Substitutions in a minibinder against a Stenotrophomonas immunity protein

The target is an immunity 8 family protein from an unclassified Stenotrophomonas, or possibly one domain of it. Its site spans strands, loops and a helix, mixing aromatic and aliphatic side chains with charged ones.

Target sequence: MKAVLKGMTNDYFDLEEWEPEDPLDFSLDLLLRIGGSNSSGADNFDLVVCTPKWLARYSDAGMWGRGMLVINHYDADLIRSKVVEYIDACSGEDWMSTASRLSRVFLWEFEGYKQ

Starting binder, 78 residues: SVKAEIQRLADRVQQLPPAQDAASAERIFEELVAIYRELEEIGPSPEDRELFLRLLERRMRLLYRNDPSAVDEFRARI

Computed backbone of the complex, before any changes:
């Protein structure tokens, strides 16, 4: 099967108009809707996009980096490119195996559900 | 303006780190409560309040993954 990005949004900001105040120092929460190319459905995945300068402010005690995309500066095209590249790399035989692979980096809404 | 002040609060929510342990999760929870209280003092329109609440509730779900009651607890505090 082939997984595709069906939506990439922020709950408050319009990503077509939003840019951080400091492109070198930001964090941005993304909701990714990802599903099969032959399906109308999608699952929700969360991703935090951030910069090394932002991380430096919050990592003195250490920080687990799961669910993060780290980029040097704000670049909307790069963010989309990285997300699409990973989705393409995770496509497998079925949705469950694909979503399991996606969840290694993106935070899947059904992560931890049994069966 | 009112909208500019709301946007600064939304930026403050966006800049919070993910929780690293239970203690940091509780500190972030209290910060989200404080931010909501600042929002209410600004006097947002109903539409802006609802949009901002969606942002806060998503952050709550990220803070306490696999705990569906977390949003209810947040709503009880505000």

All structures and outcomes here are computed, so statements about binding describe predicted interface quality, with no experiment behind them. Each trial alters the parent, the best binder so far, and is compared with it. Substituted residues always belong to the binder.

Q: Loop residue Leu16 only grazes target Trp54. Were the binder to carry L16I, how would it fare?

A: It is predicted to be on par with the parent. Ile16 makes no lasting contact, and binder Gln20 trades target Met63 and Trp64 for Ala61. Leucine probably contributes little to begin with. As in any tie, the parent stays.

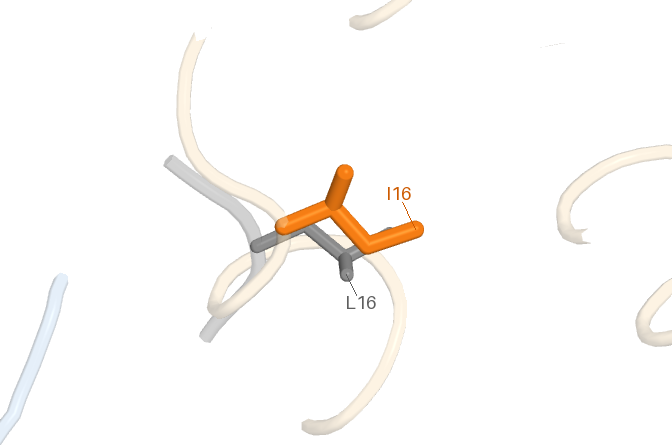
L16I, with no target residue near enough to draw; close-ups show old side chains in gray, new ones in orange and target residues in blue. Here and below, any dashes link polar atoms that lie close in one sampled model; the text goes by what most predictions agree on, which may be fewer bonds.

Q: Pro18, in the same loop, rests on target Met68. Does P18Y raise binding?

A: It doesn't; predicted binding is flat. Tyr18 reaches target Val48 as well as Met68, but binder Gln15 and Gln20 lose hydrogen bonds, which may cancel the extra packing.

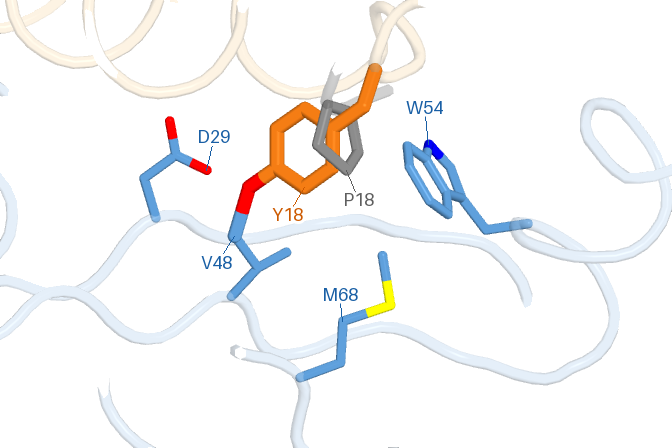
P18Y beside target Val48, Trp54 and Met68.

Q: In helix 1, Gln14 lies against target Asp29, while Gln15 touches target Phe26 and hydrogen-bonds to Ser27, Trp54 and Tyr58. Loop residue Gln20 meets target Met63 and Trp64. Can I order Q14E + Q15N + Q20W without worrying about losing binding?

A: No, binding is predicted to drop. The binder cannot be placed reliably. An acid near target Asp29 could be unfavorable, but no one substitution can be blamed.

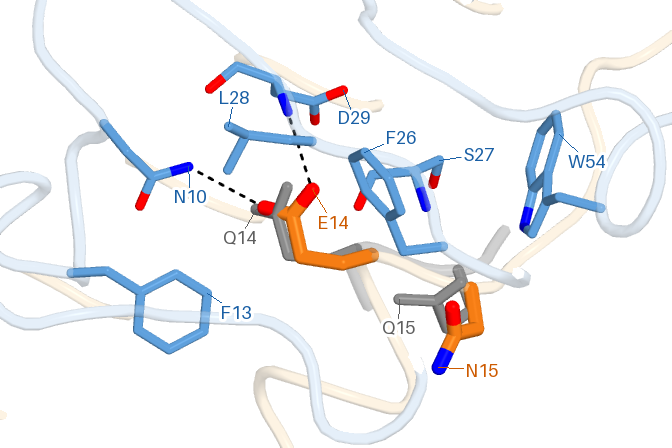
Q14E + Q15N near target Phe26, Ser27, Asp29 and Trp54.

Q: Ile6, in helix 1, leans on target Tyr12. Would I6N tighten or loosen the grip?

A: Tighten it, in the prediction, so I6N is carried forward. Asn6 only brushes Tyr12, and binder Gln15 and Gln20 lose hydrogen bonds to the target backbone. These contacts do not explain the gain.

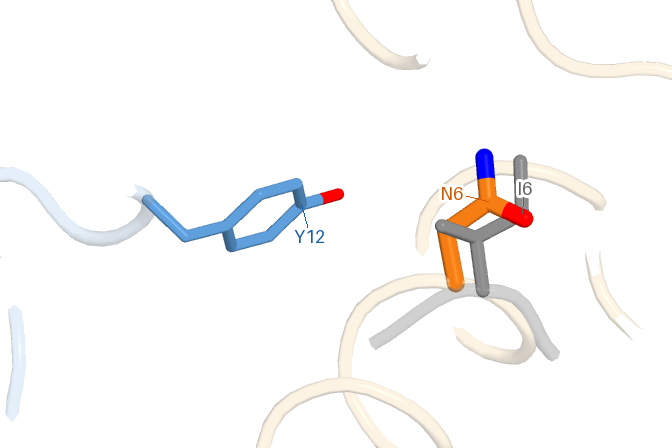
I6N beside target Tyr12.

Q: Leu51, in helix 3, also touches target Tyr12. Is L51I a gain-of-affinity substitution?

A: No, it reduces predicted affinity. Ile51 still meets Tyr12, while packing against target Asp11 passes from binder Arg54 to Arg58. Branching next to the backbone may suit this helical position poorly.

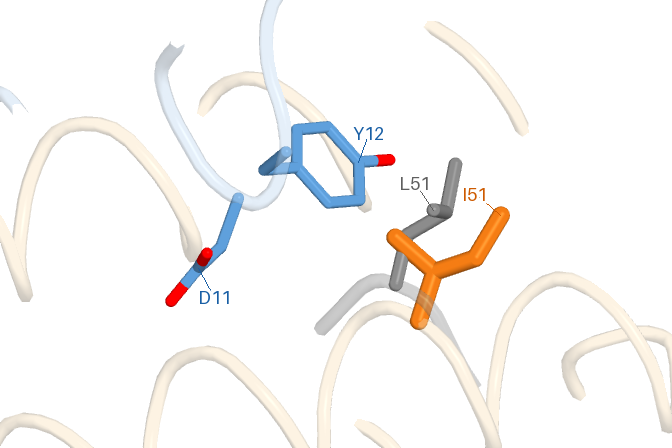
L51I with target Asp11 and Tyr12.

Q: Gln14 now hydrogen-bonds to target Asn10, Ser27 and the Asp29 backbone, and lies against Phe13 and Leu28. What does Q14S do to the interaction?

A: It loosens the modelled interaction. Ser14 keeps only the bond from its own backbone to Ser27. Serine is probably too short to reach the other partners.

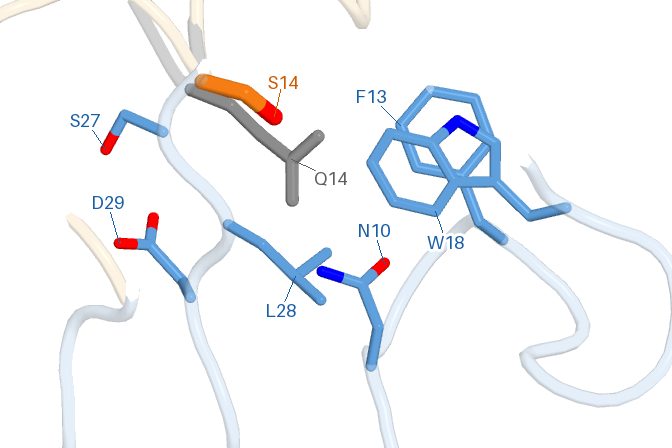
Q14S among target Asn10, Phe13, Ser27, Leu28 and Asp29.

Q: Loop residue Arg65 forms a salt bridge with target Glu111, though it sits near the like charge of target Arg66. How would a binder carrying R65I fare?

A: It is expected to do worse than the parent. Ile65 has no stable partner, although binder Asn66 picks up target Glu111 and Tyr113. The salt bridge seems to be worth more than relief from repulsion.

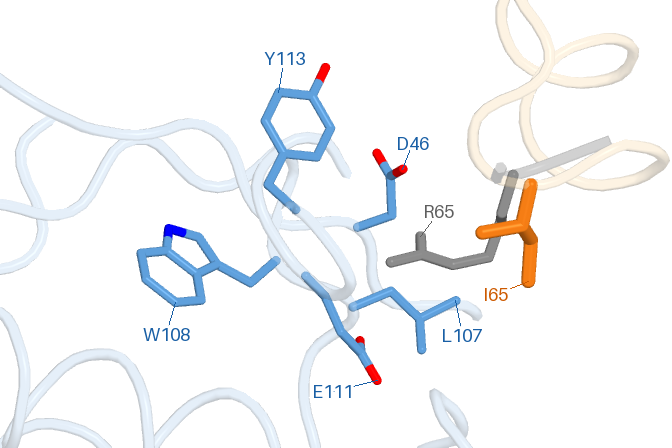
R65I near target Leu107, Glu111 and Tyr113.

Q: Loop residue Pro17 nestles against target Trp54 and Tyr58. Does P17E raise binding?

A: It doesn't; it sharply lowers predicted binding, and no dependable pose emerges. Proline probably both stiffens the loop and offers the aromatic rings a nonpolar face, roles that flexible, charged glutamate fills poorly.

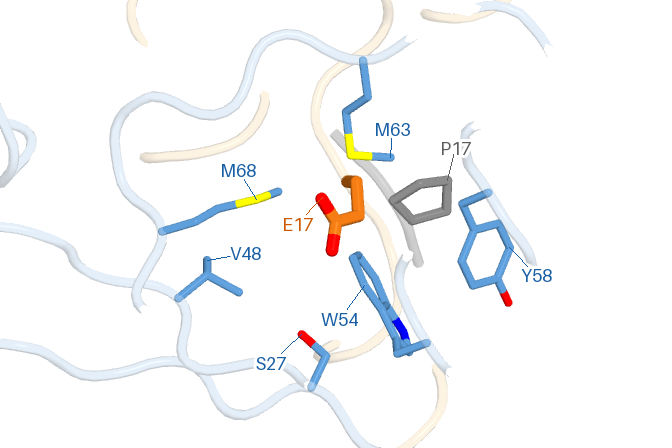
P17E laid onto the parent's pose, near target Trp54 and Tyr58.

Q: Asn6 grazes target Tyr12, Leu62 in helix 3 contacts target Asp46, and loop residue Asn66 skims target Glu111, Gly112 and Tyr113. Can I order N6Y + L62M + N66L without risking binding?

A: No, binding is expected to fall. Tyr6 remains marginal, Met62 and Leu66 hold no steady contacts, and binder Gln7 leaves target Phe13. Lost packing may be responsible, though the substitutions are not separated.

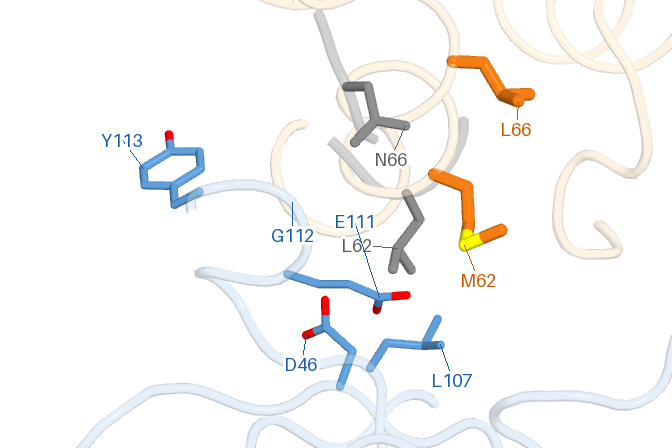
L62M + N66L near target Asp46, Glu111 and Tyr113.

Q: Phe52, in helix 3, sits against target Tyr12. Would F52Y tighten or loosen the grip?

A: Loosen it greatly, by prediction, leaving the binder's placement uncertain. Only a hydroxyl is added, so perhaps that group lacks room or a hydrogen-bond partner.

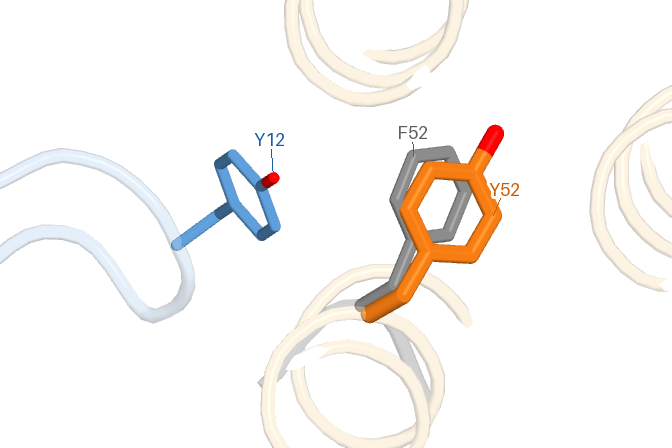
F52Y beside target Tyr12.

Q: Leu62 lies against target Asp46. Is L62F a gain-of-affinity substitution?

A: Yes, predicted affinity improves, and L62F joins I6N in the parent. Phe62 packs against target Val48 and Met68, while binder Pro18 gives up Met68 and binder Gln20 shifts to target Tyr58 and Ala61. The ring likely benefits from reaching nonpolar strand residues, where leucine meets an acid.

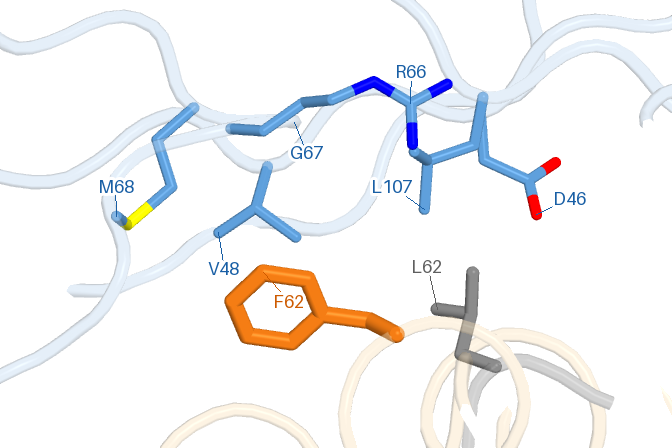
L62F with target Asp46, Val48 and Met68.

Q: Leu55, in helix 3, contacts target Tyr12. What does L55Y do to the interaction?

A: It severely loosens the predicted interaction, and no reliable pose remains. Tyrosine may be too bulky for this part of the interface.

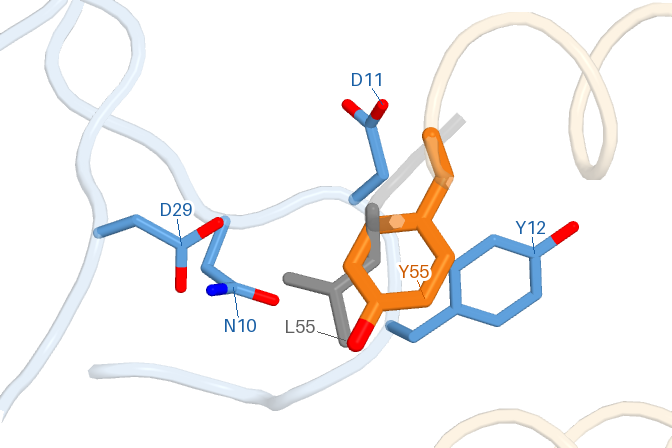
L55Y near target Asp11, Tyr12 and Asp29.

Q: Leu51 still rests on target Tyr12. Were the binder to carry L51K, how would it compare?

A: It is predicted to match the parent, which stays. Lys51 keeps the Tyr12 contact, probably because its unbranched hydrocarbon stem can stand in for leucine.

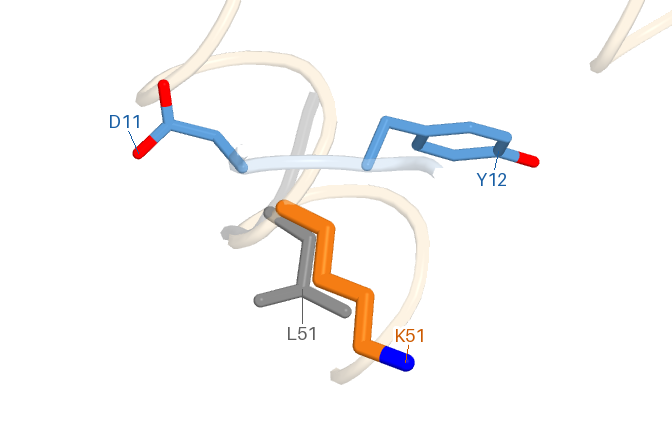
L51K with target Asp11 and Tyr12.

Q: Arg58, in helix 3, forms salt bridges with target Asp11 and Asp46 and packs against both and Leu31. Does R58K raise binding?

A: It doesn't; computed binding falls steeply. Lys58 keeps both salt bridges but loses the packing against Asp11 and Leu31. Charge alone appears insufficient, and arginine's broad, flat guanidinium group may fill the space better.

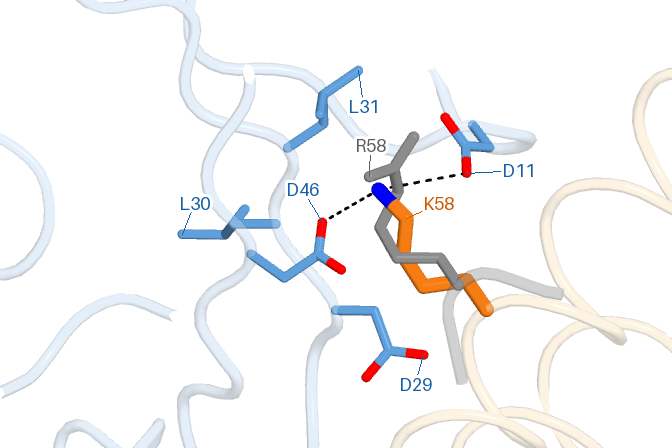
R58K among target Asp11, Leu31 and Asp46.

Q: In helix 3, Leu51 and Phe52 touch target Tyr12, while Leu63 has no regular target partner. Can I order L51K + F52L + L63A without fear of losing binding?

A: Yes, binding is predicted to improve, and all three enter the parent. Lys51 and Leu52 keep Tyr12, and Lys51 adds target Asp11. Binder Arg54 gains a salt bridge to that aspartate, and Asn6 settles against Tyr12. Closer engagement of this target loop may explain the gain. L51K alone is neutral, so the credit cannot be assigned to one substitution.

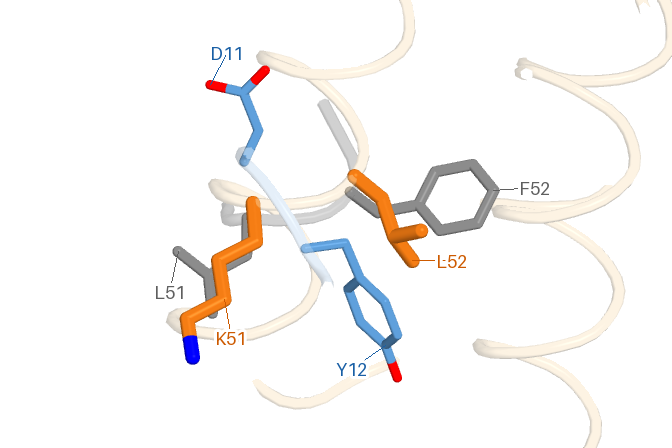
L51K + F52L beside target Asp11 and Tyr12.

Q: Asn6 now rests on target Tyr12. Would the reversal N6I tighten or loosen the grip?

A: Neither, in the prediction, so Asn6 stays. Ile6 also meets Tyr12, though binder Leu52 loses it and binder Pro18 leaves target Trp54. Asparagine's earlier advantage seems to depend on the surrounding sequence.

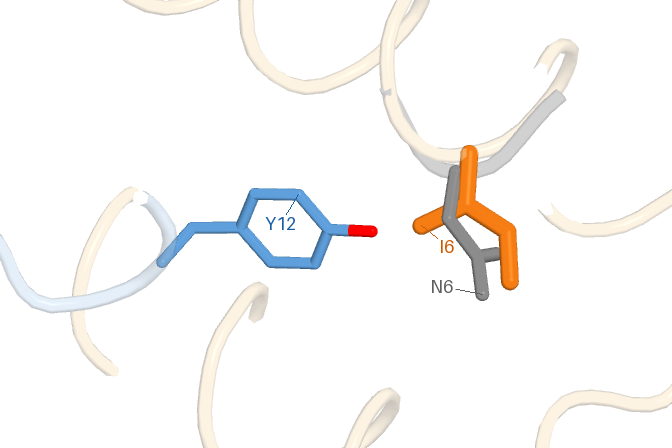
N6I beside target Tyr12.

Q: Ala10, in helix 1, sits against target Tyr12 and Phe13, and Gln20 engages target Tyr58. Arg65 now hydrogen-bonds to the target backbone at Trp64 and Arg66 and touches Leu107. Does A10I + Q20R + R65K gain affinity?

A: No, predicted affinity is greatly reduced, with no trustworthy pose. Crowding at position 10 or lost hydrogen bonds at the other two could each contribute.

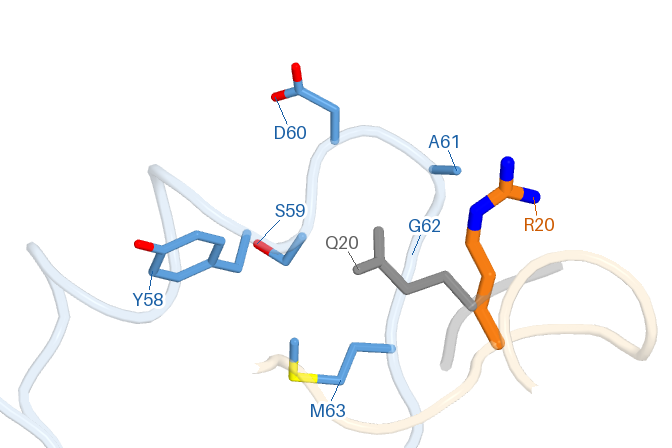
Q20R near target Tyr58, Asp60, Ala61 and Met63.

Q: Gln15 hydrogen-bonds to target Trp54 and Tyr58, Pro18 touches target Trp54 and Met63, and Phe62 covers target Val48 and Met68. What does Q15H + P18R + F62Y do to the interaction?

A: It loosens the modelled interaction. His15 engages target Asp25, Trp54, Arg57 and Tyr58, and Arg18 forms a salt bridge with target Asp46. However, Tyr62 merely skims target Leu107, and binder Arg54 loses its salt bridge. The new contacts may not repay these losses, though no substitution is isolated.

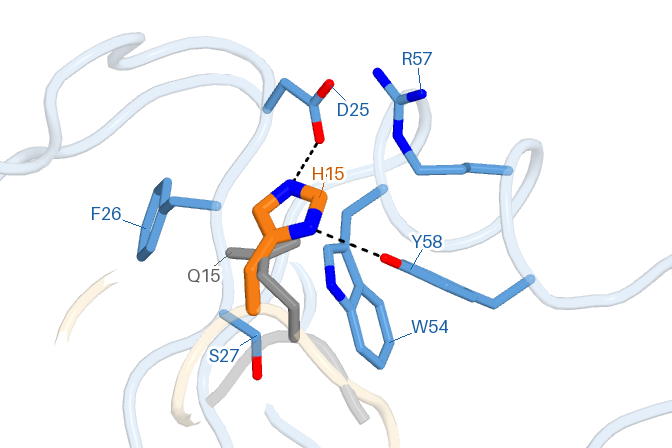
Q15H among target Asp25, Trp54, Arg57 and Tyr58.

Q: Gln14 hydrogen-bonds to target Asn10, Ser27 and the Asp29 backbone, and touches Leu28. How would a binder carrying Q14K fare?

A: It is predicted to be far worse than the parent and cannot be positioned with confidence. Glutamine's amide both donates and accepts hydrogen bonds, whereas lysine's charged tip only donates. Together with Q14S, this suggests that both reach and amide chemistry matter.

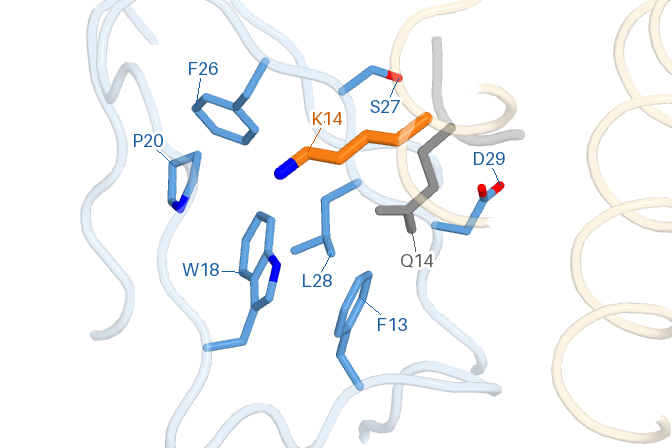
Q14K laid onto the parent's pose, near target Phe13, Ser27, Leu28 and Asp29.

The best design carries I6N + L51K + F52L + L62F + L63A. It is predicted to bind far better than the start, and its interface is modelled with confidence.

Final binder: SVKAENQRLADRVQQLPPAQDAASAERIFEELVAIYRELEEIGPSPEDREKLLRLLERRMRFAYRNDPSAVDEFRARI

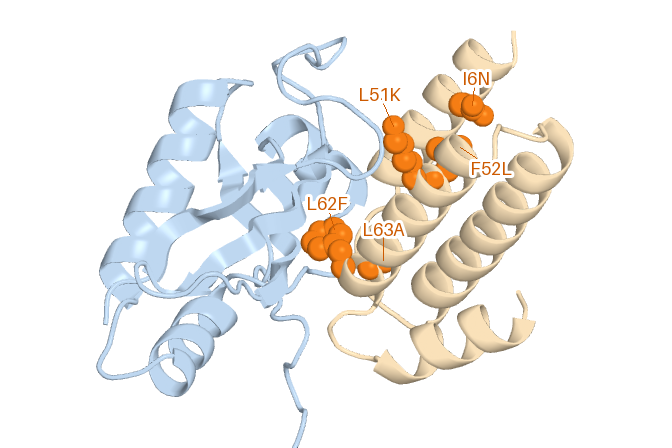
The final complex, with the target in pale blue, the binder in pale orange and side chains that differ from the start as orange spheres.

The predictions favor a binder whose helix 3 meets the target's acids with arginines. Binder Arg58 spans target Asp11 and Asp46, and lysine is a poor replacement. Binder Arg54, Arg59 and Arg61 pair with target Asp11, Asp29 and Asp46, respectively, though no trial tests them directly. Phenylalanine at binder position 62 suits target Val48 and Met68, and arginine is preferred to isoleucine at binder position 65.

Around target Tyr12, the predictions favor nonpolar packing from binder Leu52 or Phe52, with leucine or lysine at binder position 51 and leucine at 55. On helix 1 and the following loop, they favor Gln14 for hydrogen bonds to target Asn10 and the nearby strand, and Pro17 against target Tyr58. Binder positions 6, 16 and 18 show some tolerance. The predictions argue against isoleucine at 51 and serine at 14, and most strongly against tyrosine at 52 or 55, glutamate at 17, and lysine at 14 or 58.